# Interface edits in a minibinder against a bacterial SRPBCC family protein

The target is a bacterial SRPBCC family protein.

Target sequence: MASLRQDIDLDAHPDDVWAALRDFGALHERLVRGFVVDAELDGSDRVITFFNGMTARERLVGVDEEHRRLAYAILDGFDHYNGSAEVHPDGERCRLVWVVDVLPDDRAPQVGELMERGAEAMRRTLQRRMTPVTASQHADRGGPVGGHVAR

Starting binder sequence: PPRRITLADFFEIVQVMLEHGFPADASEEELRAFLREQGFSEEKIEAASHGTLLEDALDLVRRQRARAR

Folding the sequences together gives this model.
């Protein structure tokens, strides 16, 4: 029994990340650019194309607005494949927790590698839209206040 | 039958390569010949030959073997 997890810290507002995540047919533009390169909606399914041309049909299973959680599944080609992504606020930043449960177990290393690439794409897609840091800083000194100025 | 390789098909290709010890430094042409020997249809092999899919399979096999050591 295999379960794979990515904890993705994002210097992005949780509402913006959730908006991108919940837009089921737009992941190739809003969530994981360069990892997924195309998506077409077909009812409750999205048919997505990855960077290397392989495809998947993913069924939307649930949207929980209160907890900012999206759940999906792949119904064909695996004995089991469920995924979920949940946005946890941390002030004006957030952590995205992405979990995939898969059978048979021998698929776990491949799923893990793919998820690492997907997580990298999320960081590149979402963090480039950060707002400037606006926290109080010592004026005129440019001193270290424990943060980075994002571009 | 798929005109495009699914994620599940990609992982099957990788798994078959791992099970048979297929050399990760082989050419794509050698990989296509191997898949033919394993019973993959010409249609599926043709579909897998587009883009970087076969290169990605070789890379993934290399990474998986490095982790097992």
């Amino acid at each position: 029994m295999a379960s794979l997890r990515q904890d993705i810290d994002l210097d992005a507002h949780p509402d913006d990340v959730w908006a991108a995540l919940r837009d089921f047919g737009a992941l190739h533009e809003r969530l994981v650019r360069g990892f997924v390169v195309d998506a077409e909606l077909d009812g409750s399914d999205r048919v997505i194309t990855f960077f290397n041309g392989m495809t998947a049909r993913e069924r939307l299973v649930g949207v929980d607005e209160e907890h900012r959680r999206l759940a999906y599944a792949i119904l064909d080609g695996f004995d089991h494949y469920n995924g979920s992504a949940e946005v946890h606020p941390d002030g004006e930043r957030c952590r995205l927790v992405w979990v995939v449960d898969v059978l048979p177990d021998d698929r776990a290393p491949q799923v893990g590698e793919l998820m690492e690439r997907g997580a990298e794409a999320m960081r590149r897609t979402l963090q480039r839209r950060m707002t400037p840091v606006t926290a109080s800083q010592h004026a005129d000194r440019g001193g270290p206040v424990g943060g980075h100025v994002a571009r | 039958p798929p005109r495009r390789i699914t994620l599940a098909d990609f992982f099957e290709i990788v798994q078959v390569m791992l099970e048979h010890g297929f050399p990760a430094d082989a050419s794509e042409e050698e990989l296509r010949a191997f898949l033919r020997e394993q019973g993959f249809s010409e249609e599926k092999i043709e579909a897998a030959s587009h883009g970087t899919l076969l290169e990605d399979a070789l890379d993934l096999v290399r990474r998986q073997r490095a982790r097992a050591r």

All structures and binding outcomes described here are computed, and none is measured.

## Round 1: I5S/L7A/R63L/Q64H

The predicted verdict on I5S/L7A/R63L/Q64H is essentially unchanged binding, so the starting design remains the parent sequence, the best so far and the basis for further edits. In binder helix 1, A7 still touches target M54 but no longer reaches F78 or L114. In helix 4, L63 gives up the salt bridge to target E113. New contacts, including a backbone hydrogen bond from binder T52 to target N52, may offset these losses.

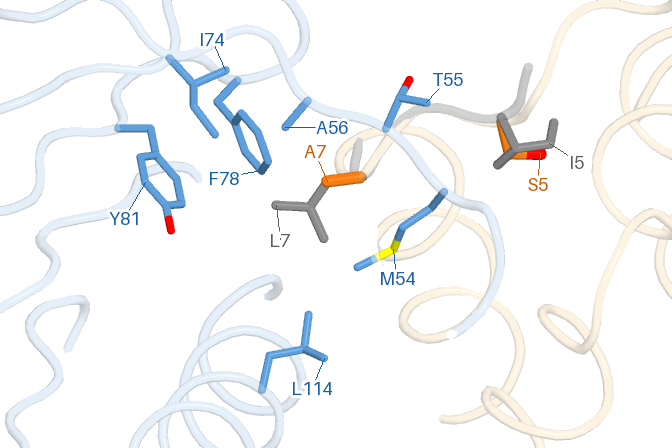
L7A and I5S, with old side chains in gray, new ones in orange, and target residues including M54, T55, F78 and L114 in blue. Throughout, dashed lines are the polar contacts of just the one model drawn; only those that persist from model to model count as bonds in the text.

## Round 2: D56P

Predicted binding worsens with D56P, and the edit is dropped. Binder D56, in helix 4, hydrogen-bonds to N52 in a target loop, whereas proline makes no lasting contact. The missing bond is a likely cause, and proline's poor fit in helices may add to it.

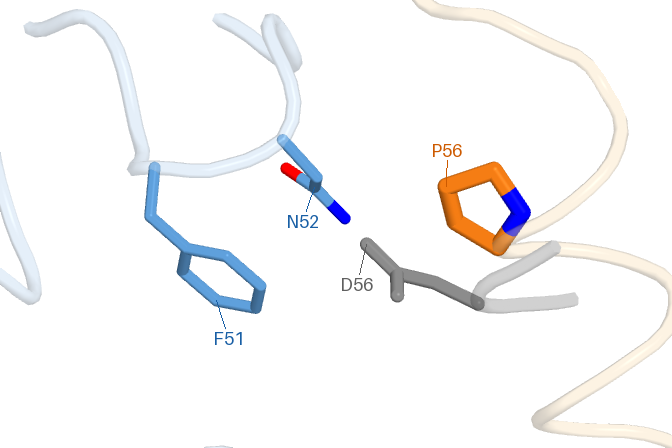
D56P beside target F51 and N52.

## Round 3: F11V

Of the parent sequence and the F11V variant, the better predicted binder is the variant, which is carried forward. In binder helix 1, F11 lies against target F78, R107, Q110, V111 and L114, while valine retains only R107 and Q110. The shrinking contact does not explain the gain, though the ring may be too bulky for this site.

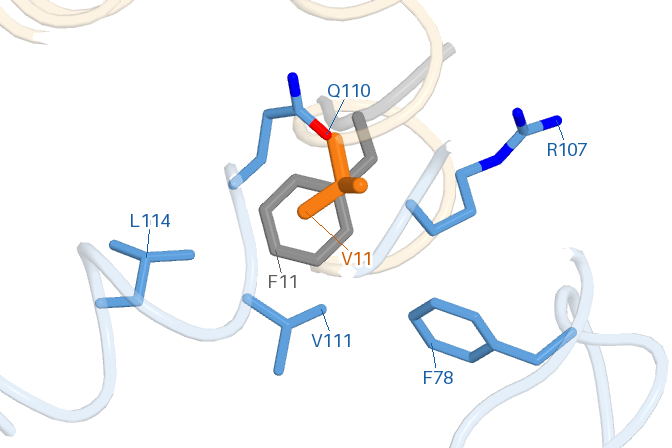
F11V among target F78, R107, Q110, V111 and L114.

## Round 4: I5A/L7M

Benchmarked against the parent sequence, I5A/L7M ranks higher for predicted binding, and both edits are kept. Binder M7 preserves leucine's contacts with target F50, M54 and F78 and extends to Y81 and L114. Its long, flexible side chain plausibly fills this hydrophobic patch better, although its effect is not isolated. Binder loop residue A5 keeps the backbone hydrogen bond to T55 in a target strand, and binder T52 and L53 gain backbone bonds to target N52.

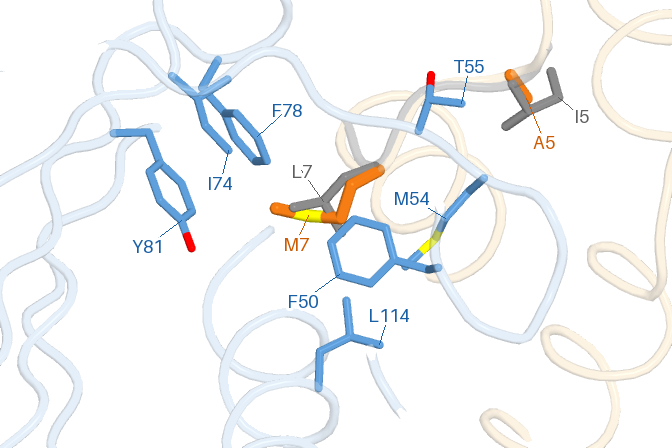
L7M and I5A with target F50, M54, T55, F78, Y81 and L114.

## Round 5: A5I/V11F

The computed verdict on A5I/V11F is reduced binding, and the parent sequence stands. Both edits restore starting residues. Binder I5 adds contact with target M54, and F11 reaches target F78 and L114 while leaving R107. The backbone bonds from binder T52 and L53 to target N52 disappear. Round 3 suggests that phenylalanine accounts for at least part of the decline.

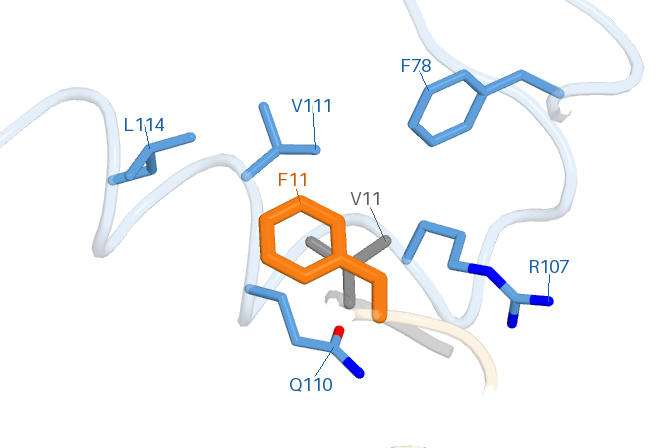
V11F among target F78, R107, Q110, V111 and L114.

## Round 6: T52R

Modelled binding holds about level with T52R, which is not adopted. This binder loop position hydrogen-bonds to target N52 through its backbone with either residue, which may be why the side chain matters little.

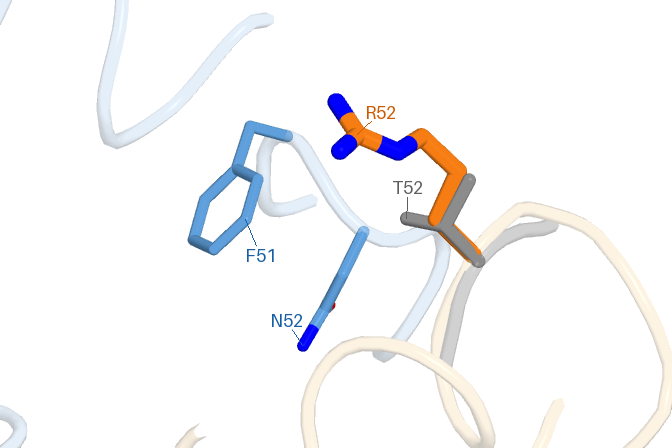
T52R beside target F51 and N52.

## Round 7: A5L/Q15Y/L60M/Q64L

Between the parent sequence and A5L/Q15Y/L60M/Q64L, the predictions favor the variant, which becomes the new parent. In binder helix 1, Y15 adds a hydrogen bond to target D106 and contact with R107. In helix 4, M60 reaches target L114 as well as Q110 and E113. Binder L64 trades glutamine's hydrogen bond to the target P109 backbone for packing that spans P109, Q110 and E113, while L5 keeps the backbone bond to target T55. Fuller coverage of the target's helical surface may explain the gain, but no single edit can be credited.

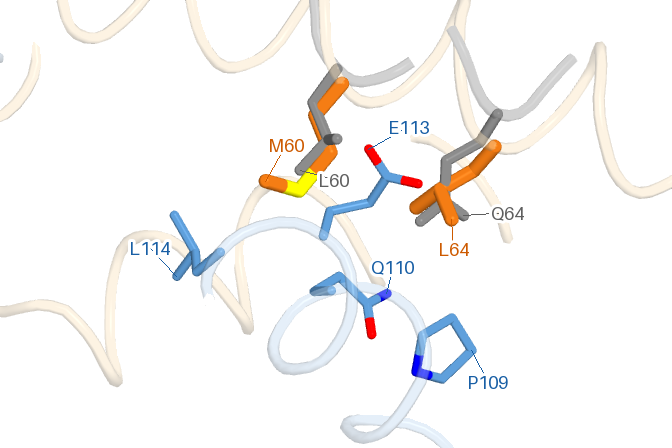
Q64L and L60M against target P109, Q110, E113 and L114.

## Round 8: V11A/L64S

Against the parent sequence, V11A/L64S ranks lower for predicted binding and is discarded. In this parent, binder V11 touches target F78, R107, Q110 and V111, but alanine reaches only Q110. Binder S64 loses leucine's hold on the target altogether. Both replacements appear too small to cover their sites.

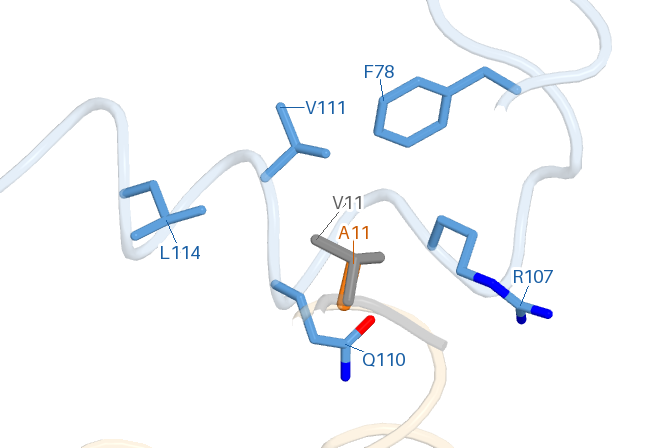
V11A among target F78, R107, Q110, V111 and L114.

## Round 9: R4T/E12D/L53N/M60R

The predicted verdict on R4T/E12D/L53N/M60R is weaker binding, so none of the edits is kept. Binder T4 and N53 gain hydrogen bonds to target T55 and N52, and binder D12 and R60 form salt bridges with target R107 and E113, respectively. However, R60 loses methionine's packing against target Q110 and L114 and sits near the like-charged R117. Binder N53 leaves target M54, and binder R67 loses its bridge to E113. The new polar pairs apparently do not repay these costs.

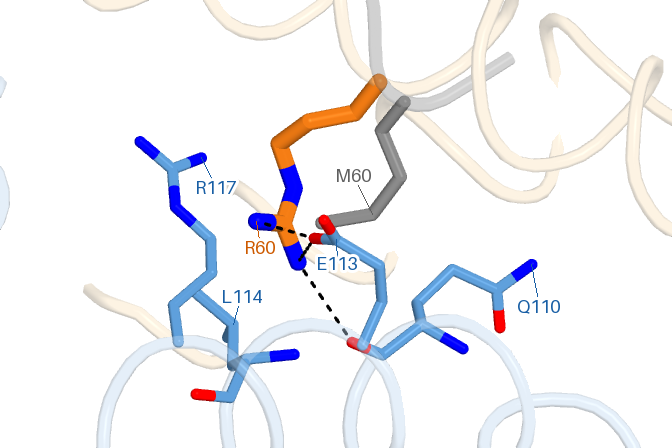
M60R near target Q110, E113, L114 and R117.

## Round 10: L5G/T6N/M60R/L64S

Predicted binding worsens sharply with L5G/T6N/M60R/L64S, and the parent sequence is retained. Binder R60 again pairs with target E113 at the expense of Q110 and L114, and S64 makes no stable contact. In the binder loop, G5 keeps the bond to target T55, and position 6 remains peripheral. Lost helix 4 packing probably contributes, perhaps compounded by glycine's flexibility.

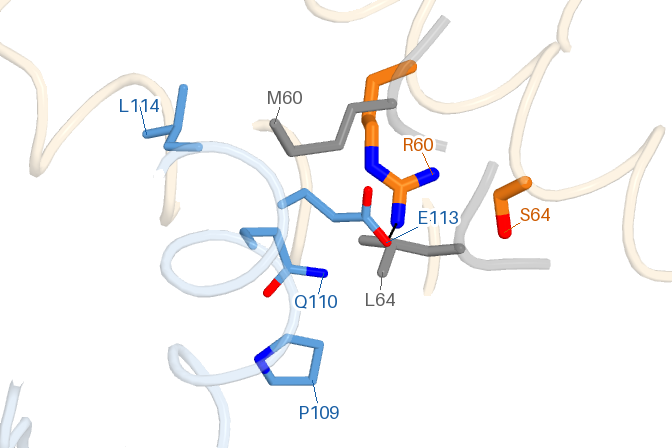
M60R and L64S with target P109, Q110, E113 and L114.

## Round 11: L53T/D56W

Of the parent sequence and L53T/D56W, neither is clearly the better predicted binder, so the parent stays. Binder W56 loses aspartate's hydrogen bond to target N52 but rests against F51, N52 and R117. Binder T53 exchanges packing against target N52 and M54 for hydrogen bonds to the N52 backbone. These changes may roughly cancel.

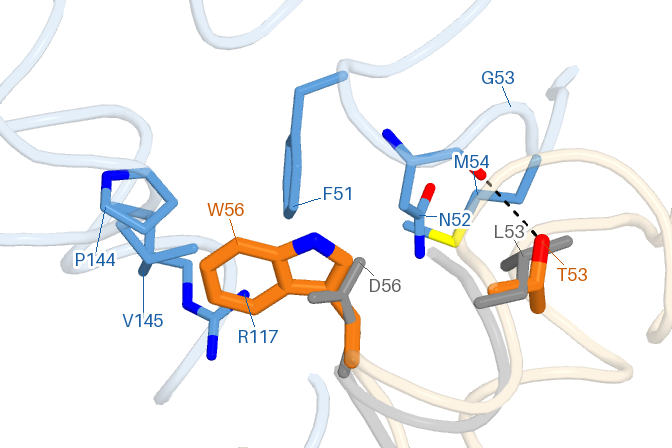
D56W and L53T with target F51, N52, G53, M54 and R117.

## Round 12: A8I/V11F

Compared with the parent sequence, A8I/V11F ranks lower for computed binding and is set aside. Binder I8 touches target G77 and F78, as alanine does. Binder F11 adds target L114 and a backbone hydrogen bond to Q110, but binder Y15 loses its bond to D106 and L64 its contact with Q110. This fits the inference that a ring at position 11 crowds the interface.

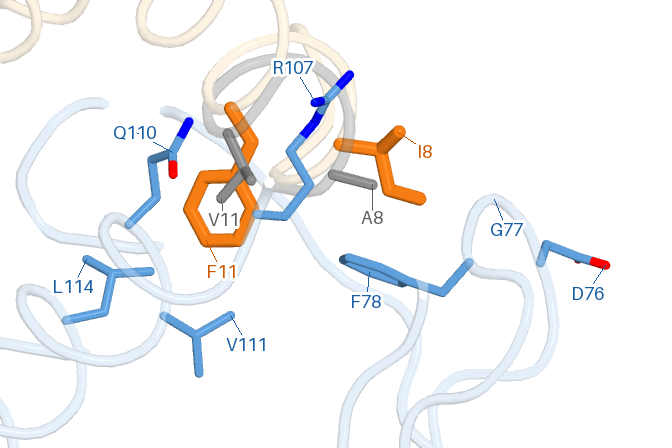
V11F and A8I with target G77, F78, R107, Q110, V111 and L114.

## Round 13: A8K/D56F/R63E/L64V

The modelled verdict on A8K/D56F/R63E/L64V is reduced binding, leaving the parent sequence in place. Binder K8 keeps alanine's contacts, while F56 replaces the hydrogen bond to target N52 with packing against F51, N52, L114 and R117. Binder E63 turns a salt bridge with target E113 into a like-charge pair, and V64 reaches only target P109. The lost bond, repulsion and thinner packing at position 64 could each contribute.

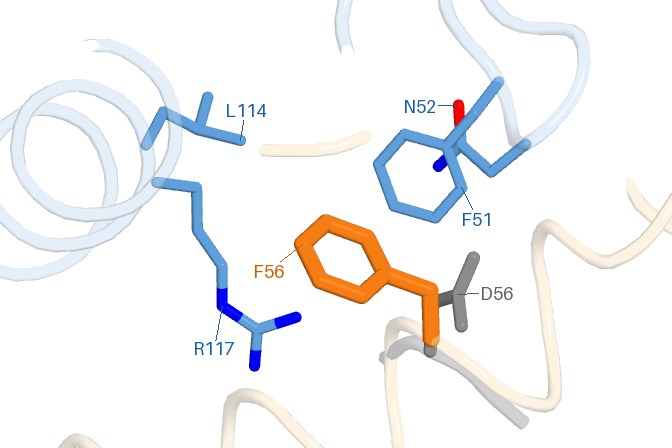
D56F with target F51, N52, L114 and R117.

## Round 14: D56L

Binding is predicted to worsen with D56L, which is not retained. Binder L56 touches target F51, but its side chain cannot hydrogen-bond to N52. Together with D56P, this suggests that the bond is useful. In round 11, new bonds from binder T53 or tryptophan's broader packing may have compensated for its absence.

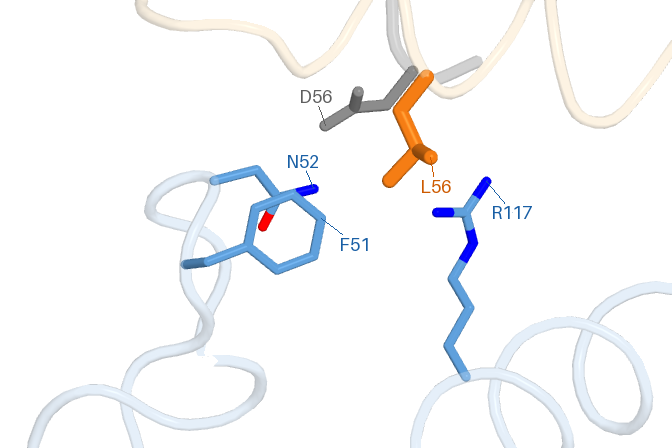
D56L near target F51, N52 and R117.

## Round 15: E12Q/R32K/L53F/R67A

Between the parent sequence and E12Q/R32K/L53F/R67A, predicted binding favors neither, and the parent is kept. Binder position 12 only grazes target R107, position 32 in helix 2 has no stable contact, and F53 still meets target M54. Binder A67 loses the salt bridges to target E113 and E116, which suggests that they add little, unless another edit compensates.

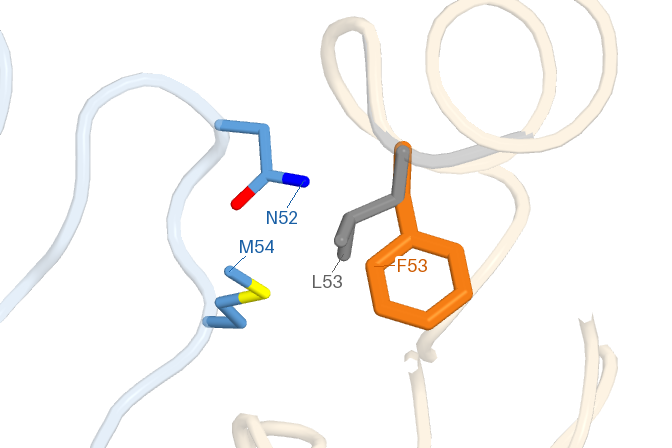
L53F beside target N52 and M54.

## Round 16: M60Y

Benchmarked against the parent sequence, M60Y ranks far lower for predicted binding and is rejected. Binder Y60 retains target E113 and L114 but loses Q110, as arginine does. That loss hardly explains so large a drop, and the rigid ring may fit poorly where methionine can bend.

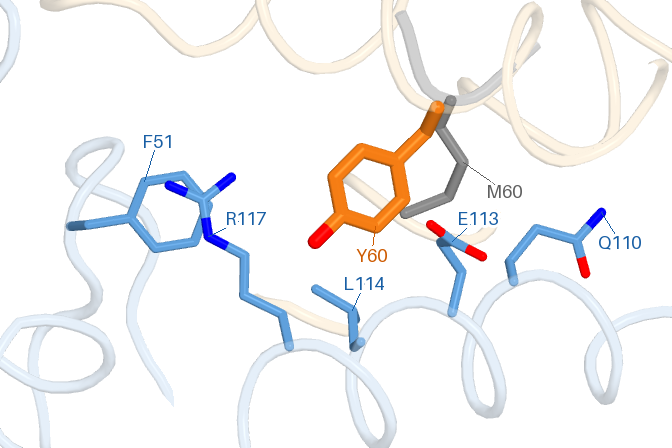
M60Y among target F51, Q110, E113, L114 and R117.

## Round 17: M7R/F10Y/V11M/R63A

The predicted verdict on M7R/F10Y/V11M/R63A is greatly reduced binding, and the edits are dropped. The binder shifts on the target: R7, Y10 and A63 make no stable contacts, and M11 meets target F51 instead of valine's partners. A charge at binder position 7, which faces the hydrophobic patch in the parent, is a plausible trigger, though it is not tested alone.

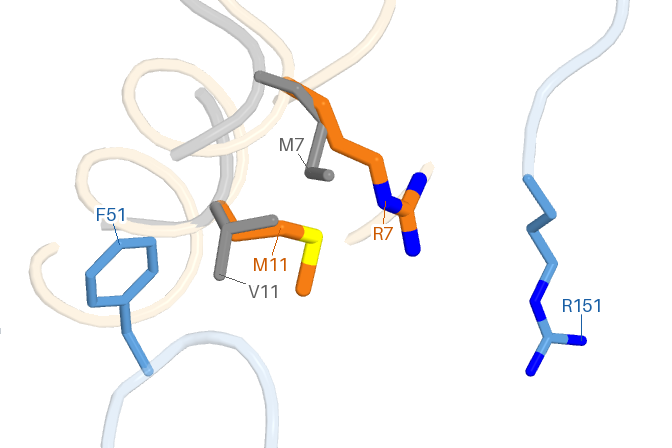
M7R and V11M near target F51 and R151, with the old binder superimposed on the new pose.

## Round 18: T6N/A8Y/V11E/L64V

Computed binding falls steeply with T6N/A8Y/V11E/L64V, so the parent sequence stands. Binder N6 stays peripheral, and Y8 gains a hydrogen bond to target R107. Binder E11 loses target R107 and V111 and puts a charge against F78, which is probably costly. In addition, binder V64 retains only target P109, and Y15 loses its bond to target D106.

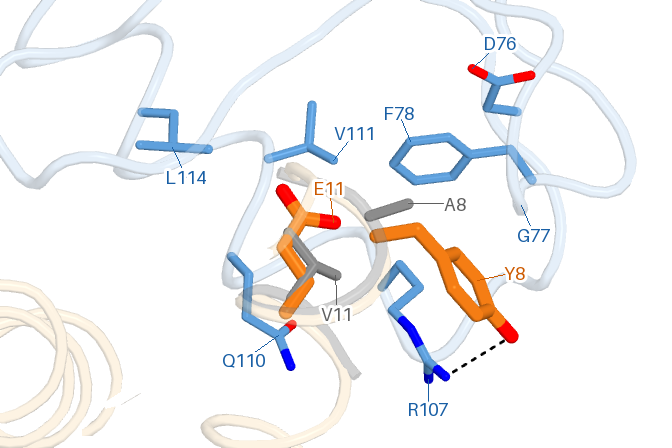
V11E and A8Y with target G77, F78, R107, Q110 and V111.

## Round 19: L5H/F10V/Y15R/L64V

Of the parent sequence and L5H/F10V/Y15R/L64V, the parent is by far the better predicted binder and is retained. Binder H5 and V10 preserve contacts with target T55 and M54, respectively. Binder R15 forms a salt bridge with target D106 but lies close to the positive R107, and V64 again loses target Q110 and E113. Repulsion and reduced nonpolar bulk may act together.

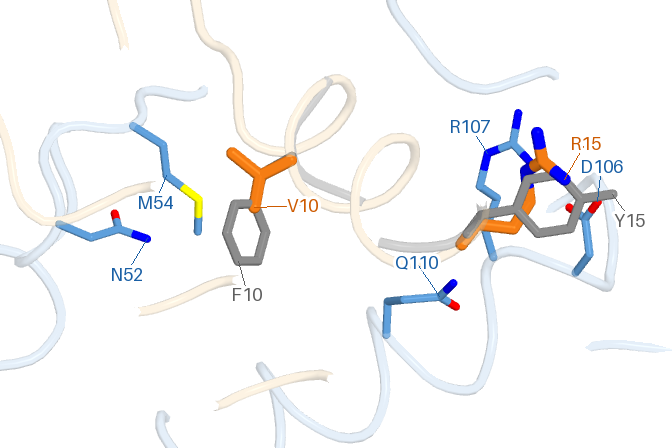
Y15R and F10V with target N52, M54, D106, R107 and Q110.

## The resulting design and the target's preferences

The best design overall comes from round 7. It carries I5L/L7M/F11V/Q15Y/L60M/Q64L relative to the start, ranks far higher for predicted binding, and has a confidently modelled interface.

Final binder sequence: PPRRLTMADFVEIVYVMLEHGFPADASEEELRAFLREQGFSEEKIEAASHGTLLEDALDMVRRLRARAR

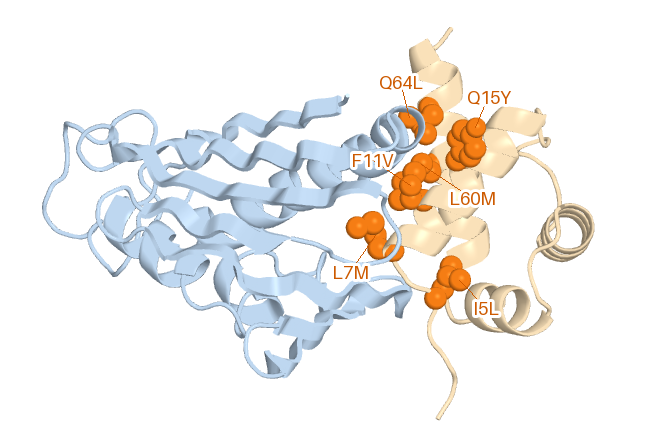
The final complex, with the target in pale blue, the binder in pale orange, and side chains that differ from the start as orange spheres.

The predictions favor a nonpolar core with carefully sized side chains. In binder helix 1, this means flexible M7 against target F50, M54, F78, Y81 and L114, compact V11 between target F78 and V111, and Y15 beside target D106 and R107. In helix 4, it means M60 and L64 covering target P109, Q110, E113 and L114. Only F11V shows its benefit in isolation, so the other choices rest partly on combined edits.

Around this core, the favored design has backbone hydrogen bonds from binder positions 5 and 7 to target T55, and a hydrogen bond from binder D56 to target N52. The salt bridges from binder R63 and R67 appear more dispensable.

The predictions disfavor phenylalanine at binder position 11, tyrosine at 60, and removing the D56 bond without compensation. With less certainty, they also argue against charges at binder positions 7, 11 and 60, arginine at 15, and side chains smaller than valine at 11 or leucine at 64.